How does a binder grip a surface where opposite charges sit side by side? At this site on a Nudix hydrolase domain-containing protein from Rhodobacterales, glutamates and arginines mingle along a helix and its neighbouring strand and loops, so a side chain attracted to one may be repelled by the next.

Target sequence: MFEDTPIRPTVRVVIRKGPLVLVQVKSREGGPRYLTLPGGRQEPGESMADCARRECLEEIGVIPVLGDVLHVADVFRTREGGLRQLSEVLFAATVPDSYVPRLGSHPDKRQVATDWVDPAACGADFLPRYDLALIDPDAPVYLGALRCETP

Starting nanobody sequence: DVQLVESGGGLVQPGGSLRLSCAASGFLSSFPRAGWFRQAPGKEREFIGGILIKYGYPYYAVSVKGRFTISRDNSKNTLYLQMNSLRPEDTAVYYCAARKDKGSLSDRDRAYWGQGTLVTVSS

Folding the sequences together gives this model.
């Protein structure tokens, strides 16, 4: 059965430590793990920057310092019984050197960890495949339409 | 089953201030998010802002940022909306909302709602 919902505006952050990027490690019970960038759905009337800060605090327990917009993508996510369309904006962001990856106060049910990963080494686990942009210094701002299927 | 009751509405002159309260029947600290909406006559219900309850971290719609402040007092199970520099276009019924999960407050069928309190900003 197809889900009939509007396009969701979403905001994600790219937080780096050397070659590593901070990710949410997700898994459905009994399923394979996958990686997402921290962030989430923008509320009506909320700015993108405020959304990014709020989502990071809630999901990974830290308020990042935001830089510029790095990328924009159309994301077509399928899951059993539905198609979700997202308009995603990715911000550059930093966290304090003292930050230790952790779950925030109310993580996503599927979020099992927050971790530093090398997108060149485990990029195939990214949903959507943002790793391809993260490893490419010449990646364009607009990444086009990305498709993914969450387990 | 959560009950939310707004209070503090009334008539105020432009430029004035008003503080609304929202009393929760259970432990407010058990909710990830709570917030405020408003509805002017003949218009859709509008998100004003919310708060991440555990952190006390407020976030706002751009239309009210800088004029309105959201806070909470977990010991009194109460959410607050401080409204400053009020304008005639702020006239509306104001509602508080809360969710037991992390979803958007704007998903109306997934949130608990109060019955509302009327704020009128005259002339």

All structures and outcomes here are computed predictions, untested by experiment. Numbering runs sequentially along each chain and follows no antibody scheme. Each variant is made from the best design so far, called the template.

## Variant 1

Is there any binding benefit from Leu105 to Tyr? None, it is a predicted liability. In the binder's CDR3 loop, Leu105 hydrogen-bonds through its backbone to target Glu43, whereas tyrosine only grazes that residue. Binder Ser106 also loses contact with target Pro44, and binder Asp107 its salt bridge to target Arg41, suggesting that the ring displaces the loop.

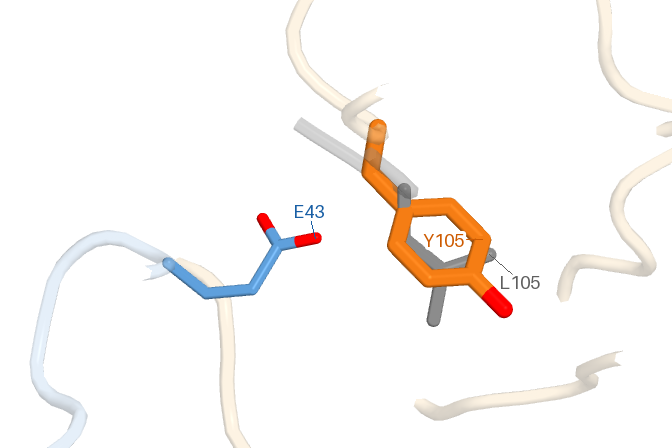
Leu105 to Tyr beside target Glu43, with the old side chain gray, the new one orange and the target blue. These views use one predicted model apiece and draw its polar contacts as dashes; the text goes by what most predictions agree on, which may be fewer bonds.

## Variant 2

Does Pro32 to Tyr make a better binder? No, a far worse one is predicted. Pro32, in CDR1, rests against target His106. With tyrosine, the binder cannot be placed reliably, perhaps because the larger ring lacks room.

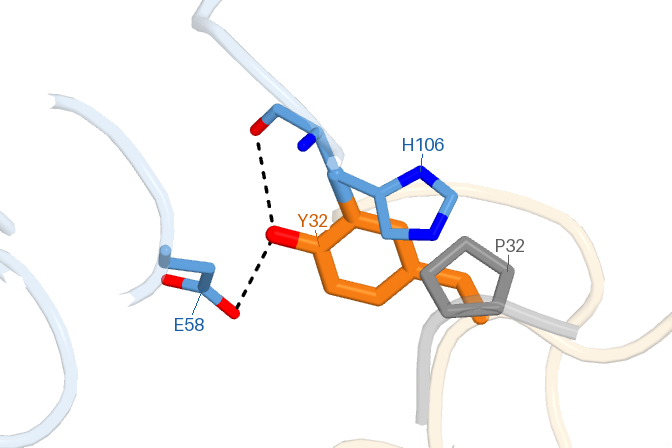
Pro32 to Tyr, with target Glu58 and His106.

## Variant 3

Should Tyr57 to Trp with Tyr59 to Arg leave binding intact or change it? Expect a large change for the worse. Both CDR2 tyrosines lie against target Arg54, and Tyr57 also meets target Leu57 and Ile63. The new contacts are uncertain. Tryptophan's bulk or repulsion between arginines could be responsible.

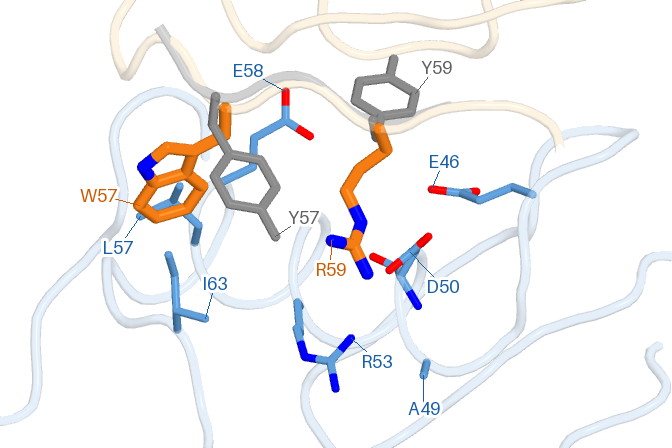
Tyr57 to Trp and Tyr59 to Arg, overlaid on the template's pose near target Glu46, Arg53 and Leu57.

## Variant 4

How does Lys54 to Leu with Ser106 to Asp compare with the template? It is predicted to fall far short. Binder Lys54 touches target Ser105, while binder Ser106 hydrogen-bonds to target Glu43. The variant has no dependable placement. Aspartate may repel that glutamate, though the loss of lysine could matter too.

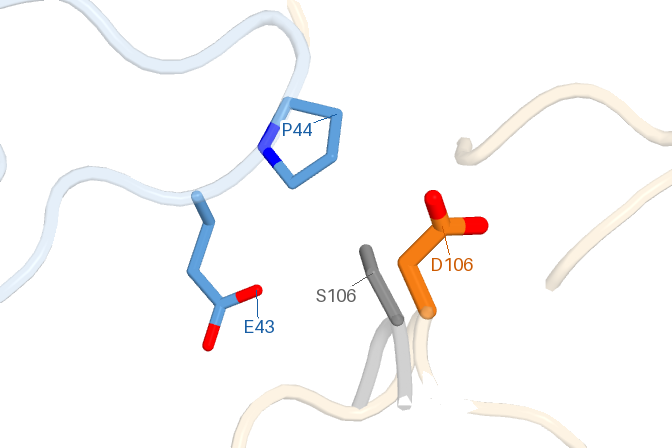
Ser106 to Asp, with target Glu43 and Pro44.

## Variant 5

What is the effect of Ser106 to Tyr with Asp107 to Gln? It is very unfavourable: predicted binding suffers greatly. The pair removes a small hydrogen-bond partner for target Glu43 and the charge that pairs with target Arg41. Either loss might explain why no convincing complex emerges.

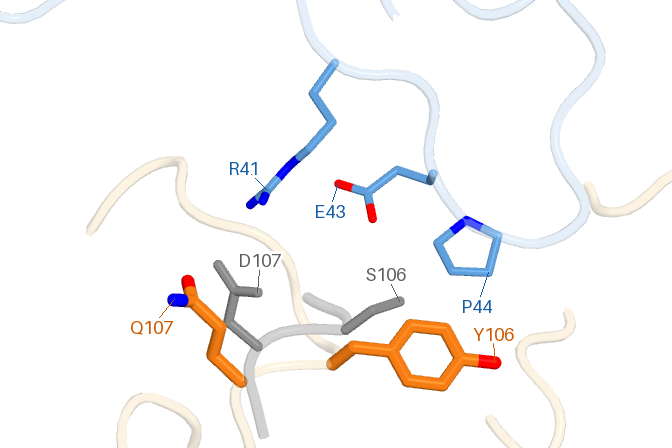
Ser106 to Tyr and Asp107 to Gln, with target Arg41, Glu43 and Pro44.

## Variant 6

Does Ser104 to Glu bring any binding benefit? Yes, a predicted benefit, and this becomes the template. Serine's hydrogen bond to target Glu43 gives way to glutamate lying against target Arg41 and Glu43, and binder Ser106 gains a backbone hydrogen bond to Glu43. These gains apparently outweigh the like charge of nearby target Glu55 and two lost salt bridges, from binder Arg33 to target Glu43 and binder Asp107 to target Arg41.

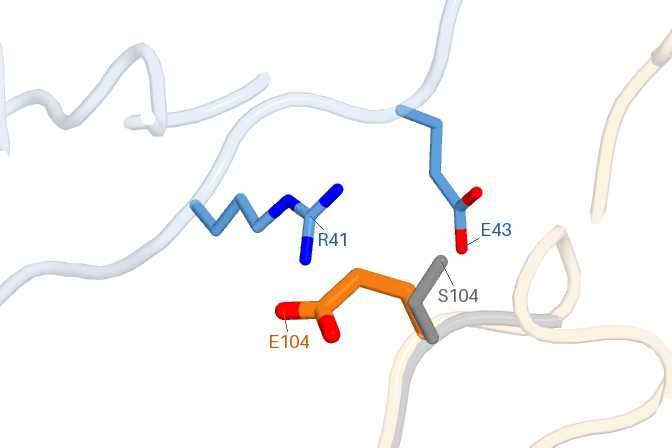
Ser104 to Glu, with target Arg41 and Glu43.

## Variant 7

Do Tyr55 to Lys and Glu104 to Ser improve the binder? No, they are predicted to worsen it. Lysine still touches target Leu57 and Ser105 but lacks tyrosine's hydrogen bonds to their backbones. Serine restores its bond to target Glu43 and both lost salt bridges, but binder Ser106 loses its backbone bond. Undoing the previous gain may be explanation enough.

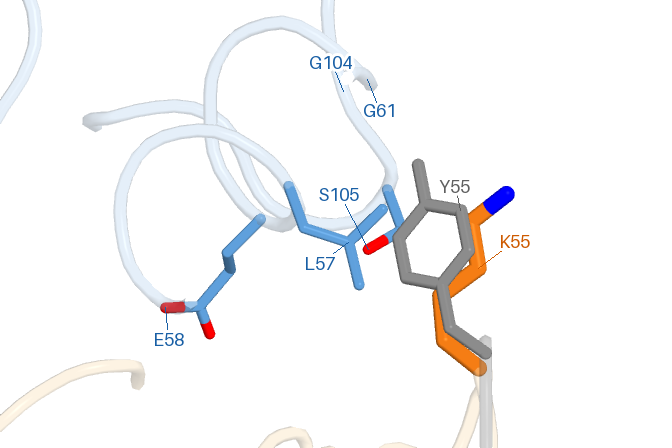
Tyr55 to Lys, with target Leu57 and Ser105.

## Variant 8

Should Lys102 to Tyr with Glu104 to Lys leave binding intact? No, expect it to become much worse. Binder Lys102 forms salt bridges with target Glu55 and Glu59, which tyrosine cannot do, and a lysine at binder position 104 may repel target Arg41. Without a trustworthy structure, both explanations remain open.

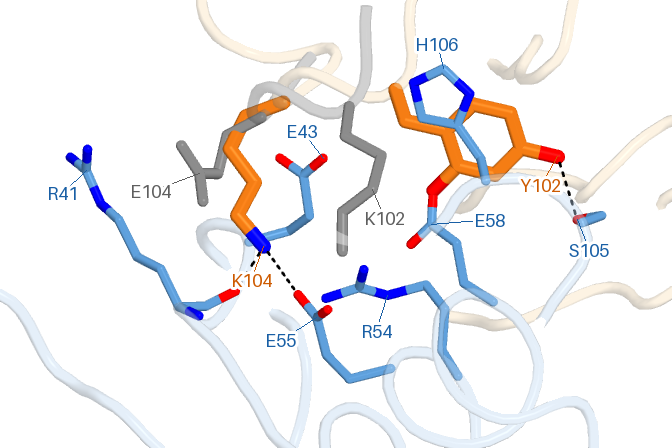
Lys102 to Tyr and Glu104 to Lys, with target Arg41, Glu43, Glu55 and Glu58.

## Variant 9

How does Lys102 to Tyr alone compare with the template? It is predicted to underperform badly, again with no settled placement. This replacement is therefore damaging by itself, plausibly because it puts a bulky neutral ring where target glutamates favour a positive charge.

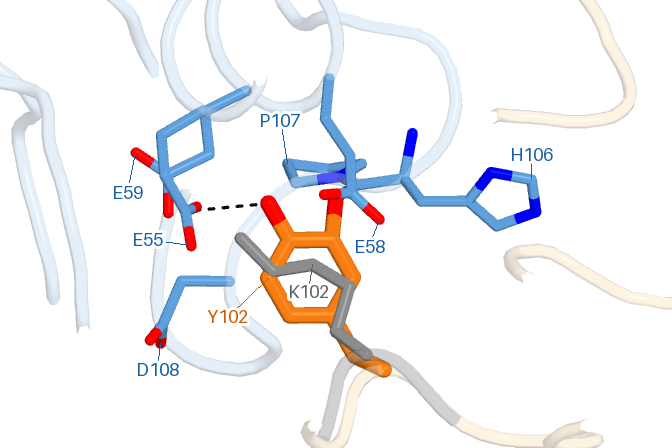
Lys102 to Tyr, with target Glu55, Glu58 and Glu59.

## Variant 10

What effect do Glu104 to Ser and Ser106 to Pro have? A very unfavourable one: modelled binding drops sharply. Binder Ser106 holds target Glu43 through both side chain and backbone, and proline has neither a hydroxyl nor a backbone NH. That may compound the loss of binder Glu104, although the variant's contacts are unresolved.

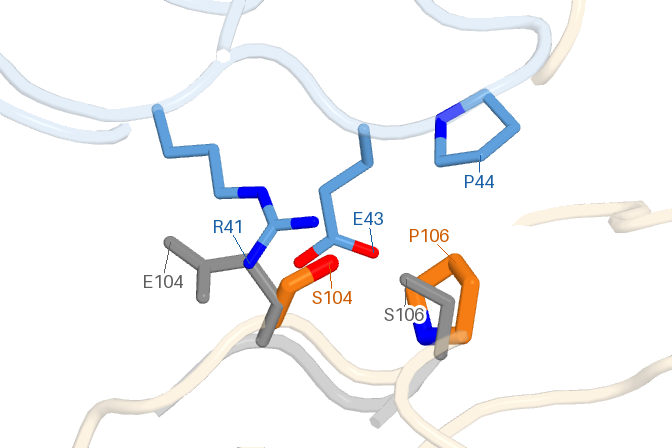
Glu104 to Ser and Ser106 to Pro, with target Arg41, Glu43 and Pro44.

## Variant 11

Is there any binding benefit from Lys102 to Ile? None, it is modelled as a liability. Isoleucine keeps contact with target Glu58 and His106 but loses the salt bridges to target Glu55 and Glu59. The setback is smaller than with tyrosine, suggesting that isoleucine fits but cannot substitute for the charge.

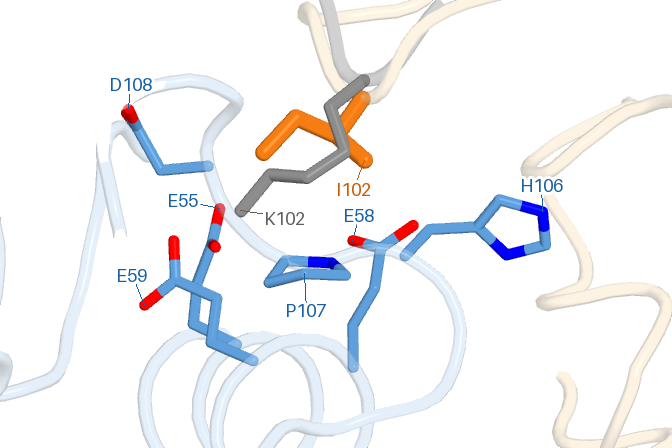
Lys102 to Ile, with target Glu55, Glu58, Glu59 and His106.

## Variant 12

Do Tyr59 to Gln and Ser106 to Asp make a better binder? No, a much worse one is predicted. Glutamine removes the ring that lies against target Glu46 and Arg54, while aspartate again brings an acid toward target Glu43. No reliable complex shows which matters more.

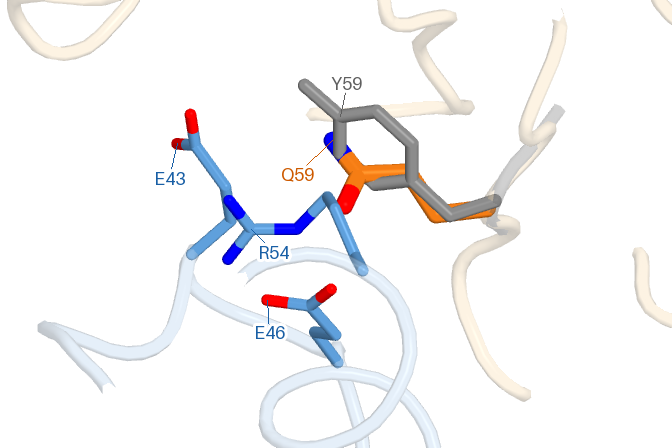
Tyr59 to Gln, overlaid on the template's pose near target Glu43, Glu46 and Arg54.

## Variant 13

Should Pro32 to Ser with Tyr55 to Pro leave binding intact or change it? Expect a change for the better, and both are carried forward. Ser32 keeps the contact with target His106. Pro55 still touches target Leu57 but gives up tyrosine's hydrogen bonds, and binder Arg33 loses its salt bridge to target Glu55. The contacts do not explain the gain, though proline might usefully stiffen CDR2.

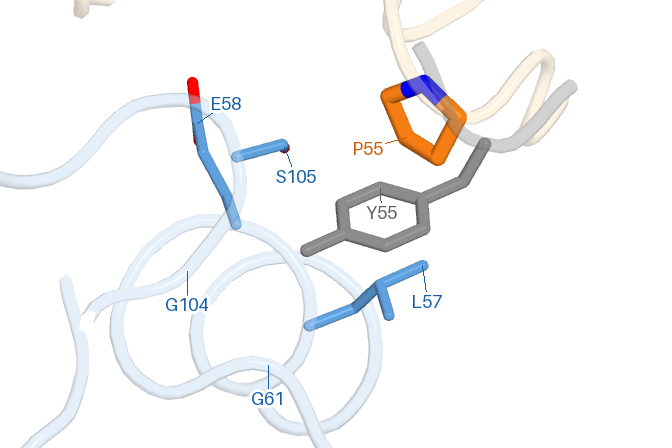
Tyr55 to Pro, with target Leu57 and Ser105.

## Variant 14

How does Asp101 to Tyr with Asp107 to Ala compare with the template? It is expected to underperform. Binder Asp101 only brushes target His106, binder Asp107 has no lasting target contact in this template, and neither new residue makes one. The contacts leave the decline unexplained, but the aspartates might help shape CDR3.

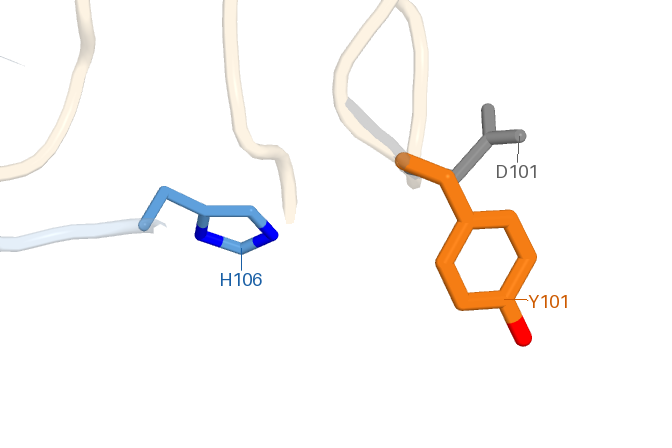
Asp101 to Tyr, with target His106.

## Variant 15

What is the effect of Lys102 to Gln with Ser106 to Asn? It is strongly unfavourable for predicted binding. Glutamine trades lysine's salt bridges for hydrogen bonds to target Glu59 and the backbones of target His106 and Asp108. Asparagine keeps serine's backbone bond to target Glu43 but loses the side-chain bond. Polarity alone seems insufficient at one or both positions.

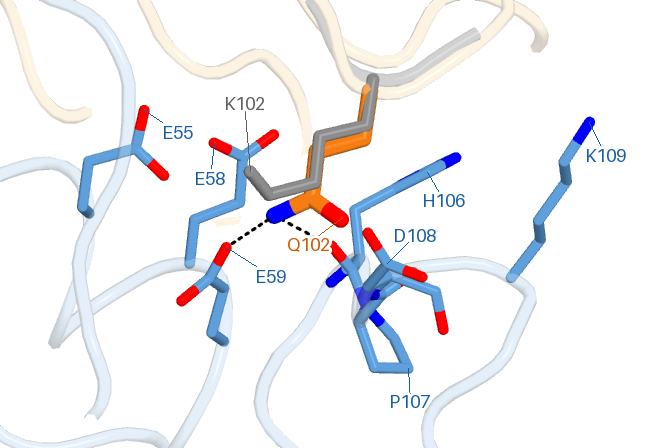
Lys102 to Gln, with target Glu55, Glu59, His106 and Asp108.

## Variant 16

Is anything gained from Glu104 to Ser with Arg108 to Tyr? Yes, there is a predicted binding benefit, making this the template. Serine exchanges glutamate's salt bridge to target Arg41 for a hydrogen bond to target Glu43, and binder Asp107 pairs with Arg41 again. Since serine fares worse than glutamate earlier, Tyr108 may supply the gain, but it is not tested alone, and neither residue at binder position 108 steadily touches the target.

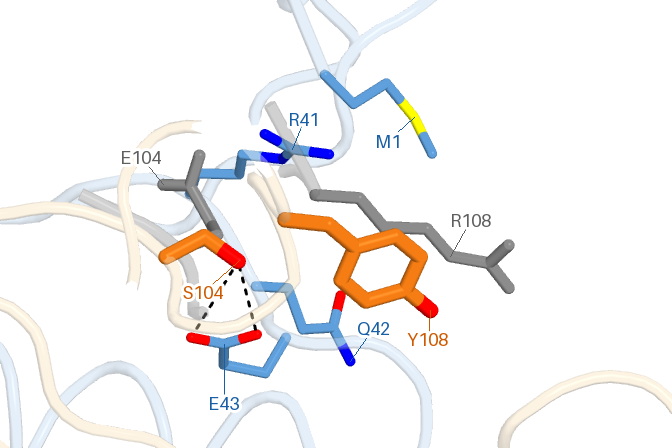
Glu104 to Ser and Arg108 to Tyr, with target Arg41, Gln42 and Glu43.

## Variant 17

Do Ser104 to Glu and Arg110 to Lys make a better binder? Yes, they are predicted to, and both join the template. Glu104 takes over the salt bridge to target Arg41 from binder Asp107, and binder Ser106 regains its backbone bond to target Glu43. Binder position 110 has no persistent target contact before or after. The resemblance to variant 6 points to glutamate without excluding help from lysine.

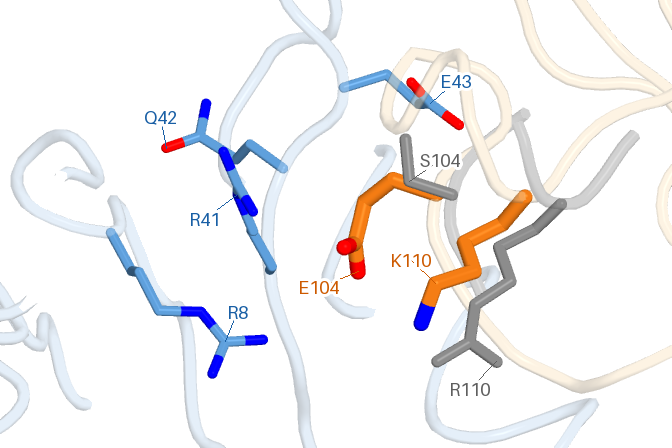
Ser104 to Glu and Arg110 to Lys, with target Arg8, Arg41 and Glu43.

## Variant 18

Should Leu52 to Ala with Ser106 to His leave binding intact or change it? Expect a steep change for the worse. Binder Leu52 nestles against target Arg54 and Glu58. Alanine may leave a gap there, and histidine may crowd target Glu43 and Pro44, but the placement is too uncertain to tell.

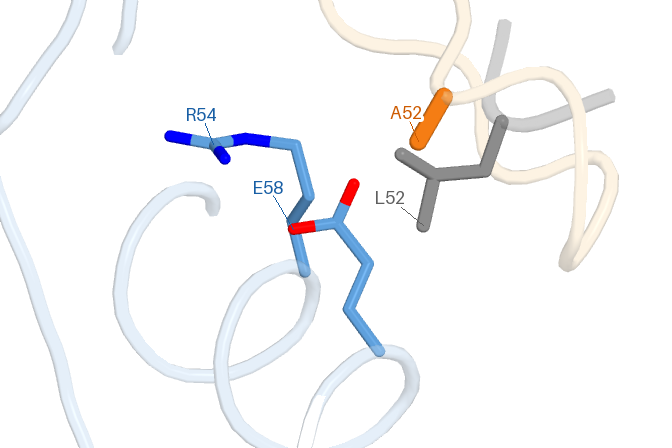
Leu52 to Ala, with target Arg54 and Glu58.

## What the predictions favour

Variant 17 is the best design overall, predicted to bind far better than the start. It carries Pro32 to Ser, Tyr55 to Pro, Ser104 to Glu, Arg108 to Tyr and Arg110 to Lys.

Final sequence: DVQLVESGGGLVQPGGSLRLSCAASGFLSSFSRAGWFRQAPGKEREFIGGILIKPGYPYYAVSVKGRFTISRDNSKNTLYLQMNSLRPEDTAVYYCAARKDKGELSDYDKAYWGQGTLVTVSS

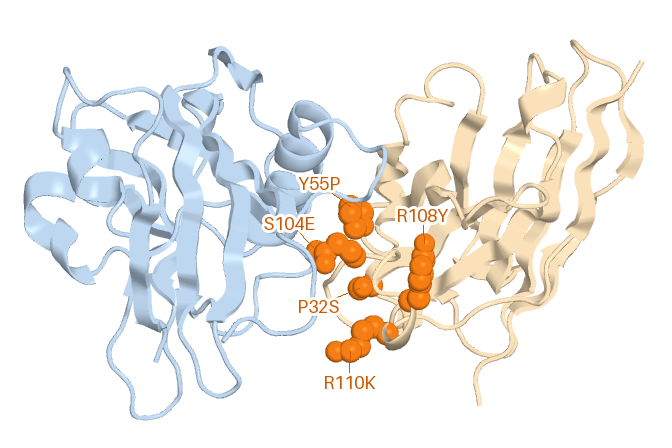
The final complex, with the target pale blue, the binder pale orange and side chains that differ from the start as orange spheres.

The predictions favour charges matched to local partners: binder Lys102 among target Glu55, Glu59 and Asp108, and binder Glu104 beside target Arg41. Binder Leu105 and the small Ser106 hold target Glu43 through hydrogen bonds. Nonpolar and aromatic side chains at binder Leu52, Pro55, Tyr57 and Tyr59 cover the target helix, while a small residue at binder position 32 suits target His106. Salt bridges from binder Arg33 and Lys65 to target Glu58 and Asp50, respectively, are present but never probed by replacement.

The predictions disfavour removing the charge at binder position 102 or putting tyrosine at 32 or 105. They also argue against replacing binder Leu52, Tyr57, Tyr59 or Ser106, although that evidence comes entirely from paired replacements.